# Mutating a minibinder against a PRD domain protein

The starting design is a 63-residue minibinder that rests two of its three helices, and the loop between them, against a PRD domain protein from Anaerotruncus colihominis.

Target sequence: MTTLDRVKNVEEKMELTPELSASVEKHVPALLEDLEREGVAFDENSGIGFISHAINLVKRLESGEKVNDLGEDVLSQLEKDALNASRKVLEPIEKAYGITLDHSELALVTIHVQAAMMKMKKA

Starting binder sequence: MSEAEKLLEILFDKIKEKGWTKEDIDEDLYNTLIFLLKESGVDKSDAEEEADRRIGELAKENV

In silico complex, binder last:
Amino acid sequence: MTTLDRVKNVEEKMELTPELSASVEKHVPALLEDLEREGVAFDENSGIGFISHAINLVKRLESGEKVNDLGEDVLSQLEKDALNASRKVLEPIEKAYGITLDHSELALVTIHVQAAMMKMKKA
Amino acid sequence: MSEAEKLLEILFDKIKEKGWTKEDIDEDLYNTLIFLLKESGVDKSDAEEEADRRIGELAKENV
């Protein structure tokens, strides 16, 4: 199953507009592939959760909506390896939309990445 | 304590600090709690009820 196929499977459950689906399919498979290059892989269940989050991130970027302000202190409690991977793989999306994701968006992505990294170490 | 449980504690502590009720919590934070609950071993069918229970308990502690 390809990375694009994994993203499409999650899209089917979310009823996206064609325009949003096009943006999602441009950005979210690339995000997953970049994470894999950084050594981060999601299993089937965690992948559904992460892909769902990434799809909603693209929606927020297009709508201008923001997530709750978690404060910088949440970000400071996360593992540096997860944070560094997250920053790196988010750069292309940031460039595409001409923005820098705030610390709360970065924290939520990093939380998903950190959970996956630690799960891989136990396997 | 699993990594998912540690991350849940960070987020629930923040929710308590902010005094957020379920109506205050955006969909993305809520779904992140669901993600972590499932990763910590809570069954998929129970994760939403558990998240709601935890958020409700935190709201009582702030009143």

The structures are modeled rather than measured, so every effect on binding is a prediction.

The binder's first helix lays Leu7, Ile10 and Leu11 against the target's Val74, Gln77, Ile111, Gln114 and Ala115. Its loop follows target residues Val67 to Leu70, and its second helix brings Thr32 and Phe35 to the target's His112. Each step is compared with the reference, the best design so far. Mutations always refer to the binder.

## Step 1: Glu39Gln

What comes of removing a charge from the second helix? The predicted effect is neutral, and the reference stays. Glu39 forms a salt bridge with the target's Lys119 but sits near the target's negative Asp43. Glutamine hydrogen-bonds to Lys119 instead, so losing an attraction and a repulsion may roughly balance.

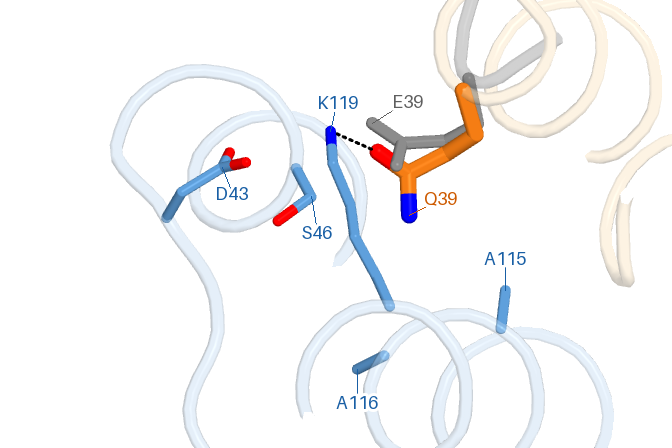
Glu39Gln near the target's Asp43 and Lys119, with the old side chain gray, the new one orange and target residues blue. Only one of the repeated predictions is pictured each time, with dashes for its possible hydrogen bonds; the description keeps to bonds found in a majority of the models.

## Step 2: Ile10Phe

How does an aromatic ring fare in the first helix? It is expected to hurt and is dropped. Like isoleucine, phenylalanine touches the target's Val74 and Gln77, and it also reaches Asp73. Meanwhile, the binder's Leu7 loses the target's Gln114 and Ala115. The ring may be too bulky for the helix to sit well.

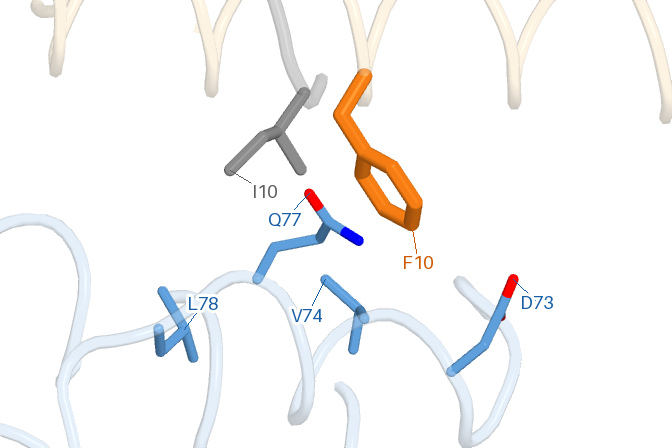
Ile10Phe beside the target's Asp73, Val74 and Gln77.

## Step 3: Ile10Tyr + Ile25Asn

What about tyrosine there, with a polar residue in the loop? The predicted effect is negative, so neither is kept. Tyr10 adds hydrogen bonds to the target's Asp73 and the backbone of Leu70 and Val74, but the binder's Leu7 trades its original partners for the target's Gln77 and Leu78. Position 25 only grazes the target's Asn68 either way. Ring size is again a plausible cause, though the mutations are not separated.

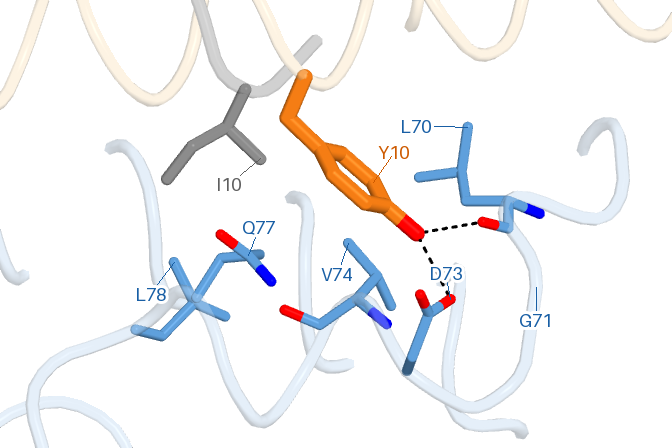
Ile10Tyr among the target's Leu70, Asp73, Val74 and Gln77.

## Step 4: Trp20Gln

Can glutamine stand in for the loop's tryptophan? The swap is expected to hurt and is discarded. Trp20 lies against the target's Asn68 and Leu70, whereas glutamine merely brushes Asn68 and Asp69. The binder's Lys14 and Lys18 lose their hydrogen bonds to the target backbone, although Lys18 gains a salt bridge with Asp69. The broad ring probably helps seat this region.

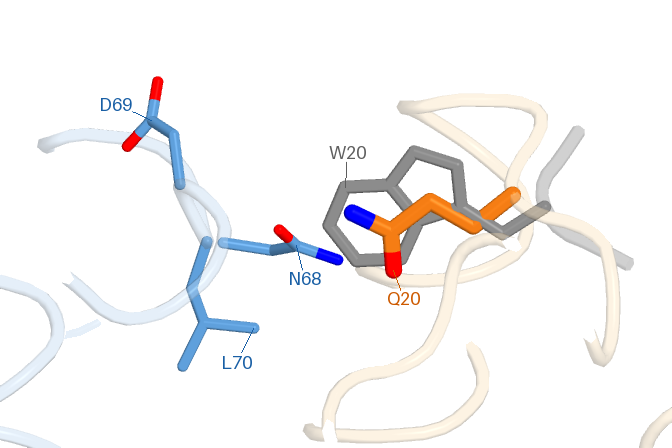
Trp20Gln next to the target's Asn68, Asp69 and Leu70.

## Step 5: Asp26Gln + Asp28Leu

What if two aspartates at the turn into the second helix become uncharged? The predicted effect is strongly negative, and the reference stands. Asp26 touches the target's Val67 and makes two hydrogen bonds with Asn68, while Gln26 holds no lasting contact. Leu28 touches the target's Val67 and Leu108 but cannot replace Asp28's salt bridge with Arg60. Either loss, or both, could be responsible.

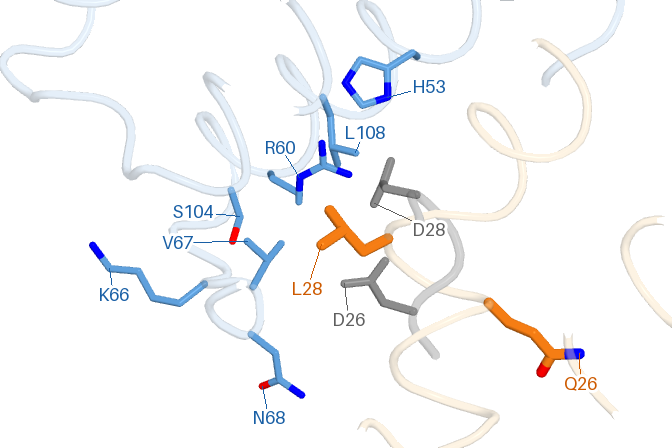
Asp26Gln + Asp28Leu with the target's Arg60, Val67, Asn68 and Leu108.

## Step 6: Ile10Phe + Glu17Lys

How does phenylalanine do alongside a charge reversal in the same helix? Together they are expected to hurt, and both are left behind. Lys17 removes Glu17's likely repulsion with the target's Asp73 but finds no partner. Phe10 again touches the target's Asp73, Val74 and Gln77. Since it is also unfavorable alone, it is the likelier cause.

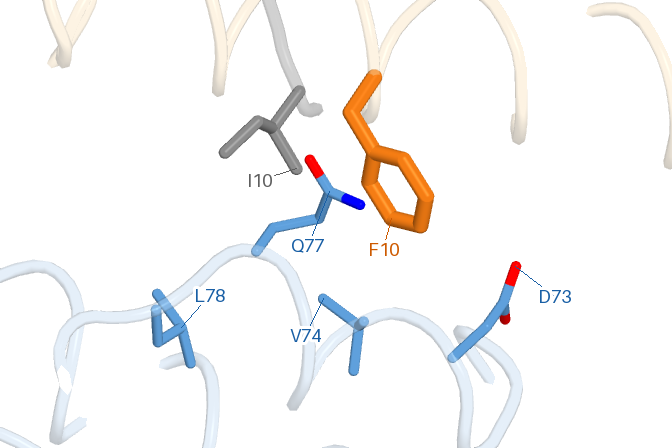
Ile10Phe with the target's Asp73, Val74, Gln77 and Leu78.

## Step 7: Glu3Phe

Does a hydrophobic ring suit the start of the first helix? The predicted effect is negative, so glutamate stays. Glu3 hydrogen-bonds to the target's Gln114 and touches Met118. Phenylalanine keeps Met118 and adds Ala115, Lys119 and Lys122, but cannot make that bond. The wider contact apparently does not compensate.

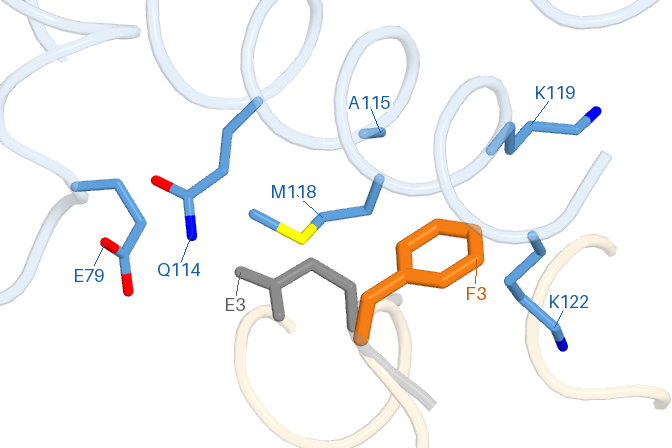
Glu3Phe near the target's Gln114, Ala115, Met118, Lys119 and Lys122.

## Step 8: Val63Gln

What happens when the last residue becomes polar? This mutation is expected to help, and the design becomes the reference. Neither side chain keeps contact with the target, so the contacts offer no explanation. Glutamine may simply suit a chain end that is open to water.

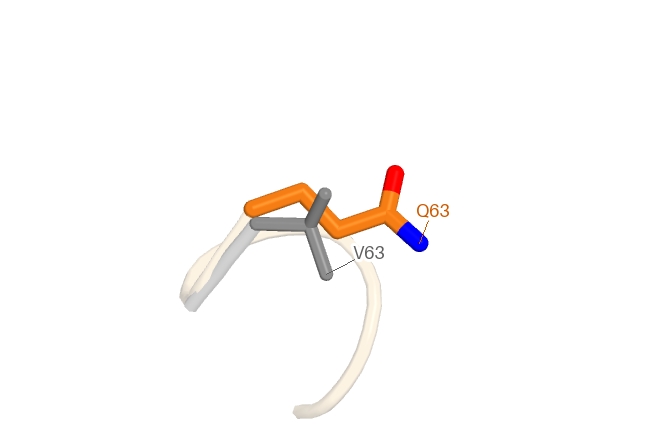
Val63Gln, with no target residue close enough to draw.

## Step 9: Gly56Glu

Does replacing a glycine in the third helix matter? The predicted effect is negligible, and the reference is unchanged. Glutamate generally favors a helix more than glycine does, but neither engages the target here. A new salt bridge between the binder's Lys6 and the target's Glu79 brings no evident gain.

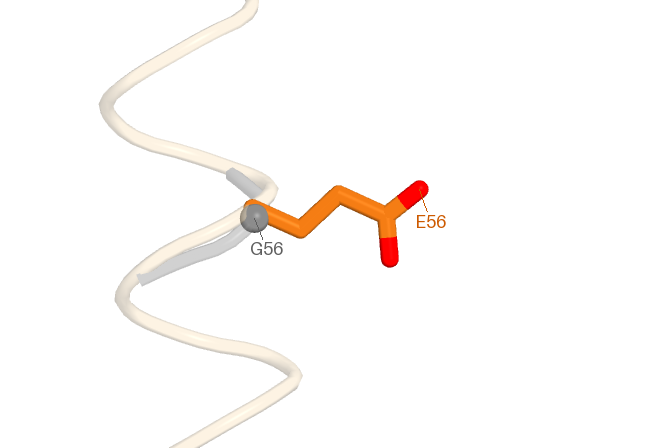
Gly56Glu, too far from the target for any of its residues to appear.

## Step 10: Asp24Glu + Asp26Glu

What if two loop aspartates grow longer but keep their charge? The pair is expected to hurt and is not carried forward. Both aspartates hydrogen-bond to the target's Asn68, Asp24 through its backbone. Neither glutamate stays in touch with the target, and the binder shifts position. Charge alone seems insufficient here, though the two mutations cannot be judged separately.

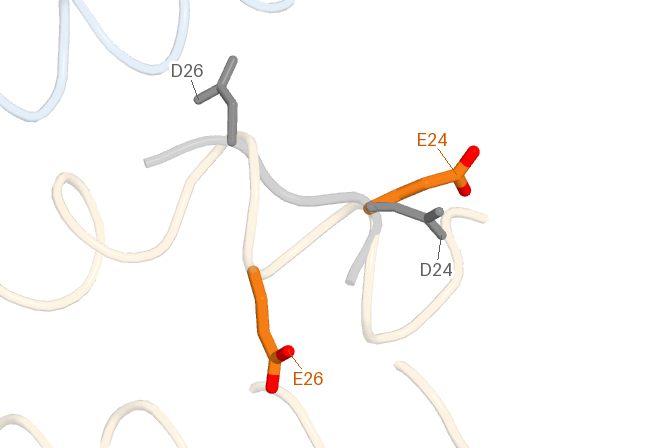
Asp24Glu + Asp26Glu, with the old binder laid onto the new pose and no target residue near enough to draw.

## Step 11: Leu29His

How does histidine compare with leucine in the second helix? It is expected to make little difference, so leucine stays. His29 keeps leucine's contact with the target's Leu70, reaches Leu108 and hydrogen-bonds to the backbone of Asn68. The binder's Lys14 and Asp24 each lose a hydrogen bond, which may offset those gains.

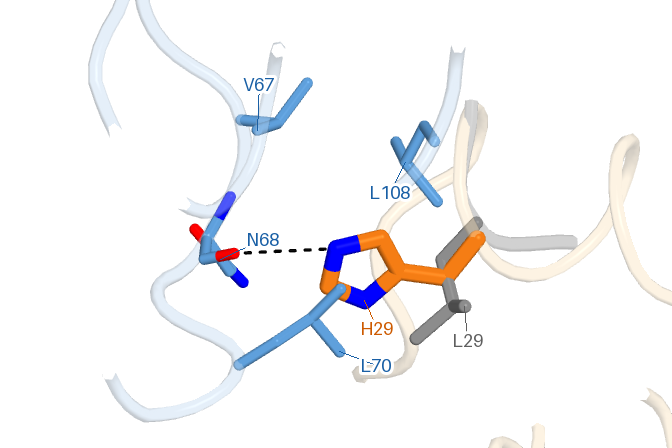
Leu29His beside the target's Asn68, Leu70 and Leu108.

## Step 12: Leu7Phe + Lys14Phe

What do two phenylalanines do along the first helix? They are expected to hurt badly, and both are dropped. Phe7 keeps the target's Ile111 and Gln114 but exchanges Ala115 for Leu78. Phe14 touches the target's Asp69 and Leu70, yet gives up lysine's salt bridge with Asp73 and hydrogen bond to the Leu70 backbone. Losing those polar links is a plausible cost, but Phe7 may contribute too.

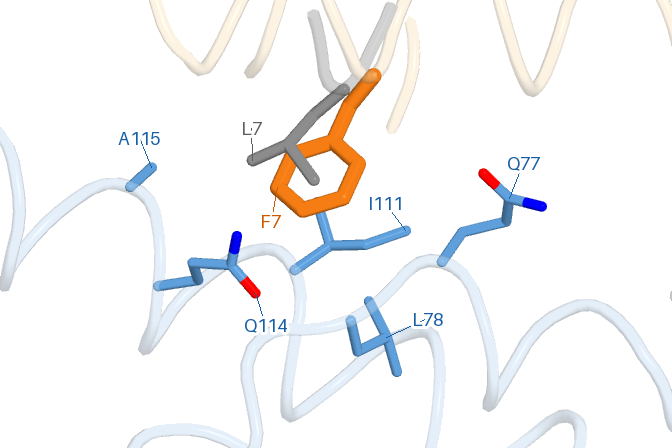
Leu7Phe among the target's Leu78, Ile111, Gln114 and Ala115.

## Step 13: Ala4Pro + Ile55Leu

What follows from mutating the first and third helices together? The predicted effect is positive, and both mutations enter the reference. Neither position holds contact with the target before or after. The binder's Glu3 no longer sits near the target's Glu79, which may ease repulsion. Proline can suit a helix's first turn and leucine generally favors helices, but neither can be credited alone.

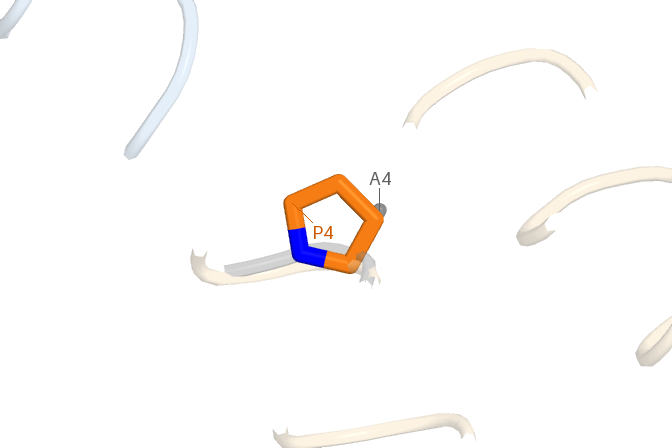
Ala4Pro, with no target residue within drawing range.

## Step 14: Ser2Ile

How does a hydrophobic residue fare just before the first helix? Isoleucine is expected to hurt, so serine remains. Ser2 only skims the target's Lys122, and Ile2 has no persistent partner. That small difference explains little. Serine often caps the start of a helix with its hydroxyl, which isoleucine lacks.

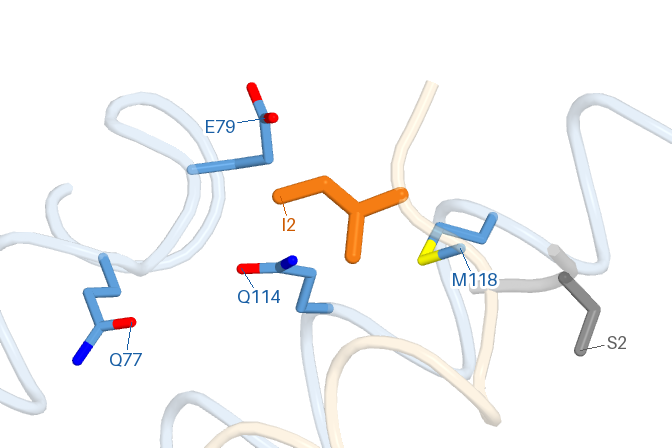
Ser2Ile near the target's Gln77, Glu79, Gln114 and Met118, with the old binder laid onto the new pose.

## Step 15: Glu3Asp + Leu36Asn

What about a shorter acid in the first helix and an amide in the second? The predicted effect is negative, and the reference holds. Asp3 still touches the target's Met118 but loses the hydrogen bond to Gln114, as Phe3 does. Asn36 scarcely reaches the target's Ile111, which leucine rests against. Both mutations remove an interaction, so either may matter.

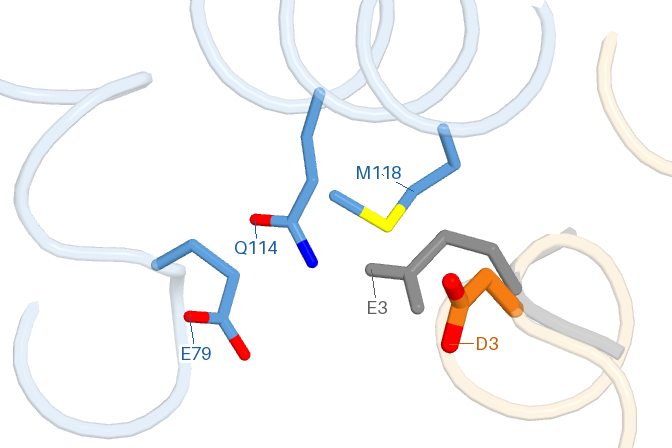
Glu3Asp near the target's Glu79, Gln114 and Met118.

## Step 16: Ser2Thr

Can threonine replace the serine at position 2? The predicted effect is about nil, and the reference is retained. Like isoleucine, threonine loses the faint contact with the target's Lys122, so that contact seems dispensable. Its hydroxyl could still cap the helix, which would explain why it fares better than isoleucine.

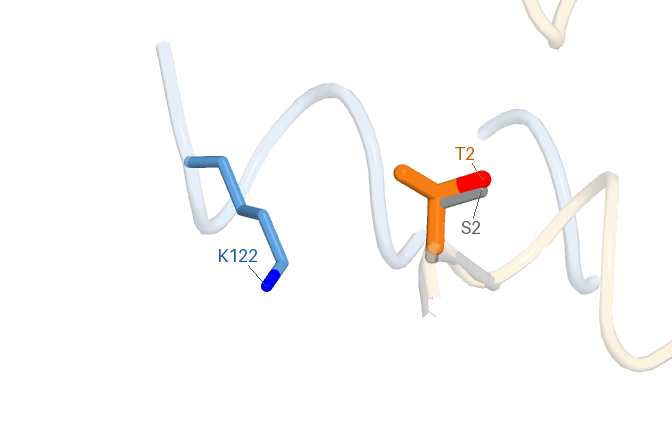
Ser2Thr with the target's Lys122.

## What this target wants from a binder

The best design carries Ala4Pro + Ile55Leu + Val63Gln. It is predicted to be far better than the start, with a confidently modeled interface.

Final binder sequence: MSEPEKLLEILFDKIKEKGWTKEDIDEDLYNTLIFLLKESGVDKSDAEEEADRRLGELAKENQ

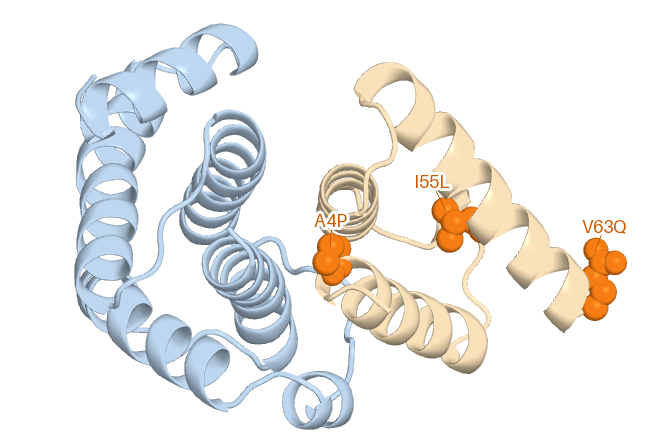
The final complex, with the target pale blue, the binder pale orange and the side chains that differ from the start as orange spheres.

All three retained mutations lie away from direct contact, and the predictions favor preserving the original binding face. That means aliphatic side chains at binder positions 7, 11 and 36 against the target's Ile111, isoleucine at 10 against Val74, and a broad ring at 20 against Asn68 and Leu70. Thr32 and Phe35 cover the target's His112, but they and Leu11 are never varied.

Among polar contacts, the predictions favor Glu3 reaching the target's Gln114, Lys14 pairing with Asp73, a short Asp26 bonding to Asn68 and Asp28 pairing with Arg60. The evidence for positions 7, 14, 26, 28 and 36 comes only from paired mutations. Position 29 tolerates histidine, position 39 glutamine, and position 2 either serine or threonine.

The predictions weigh against aromatic rings at positions 3 and 10, lengthening both loop aspartates, and trading the salt bridges at 14 and 28 for hydrophobic contact.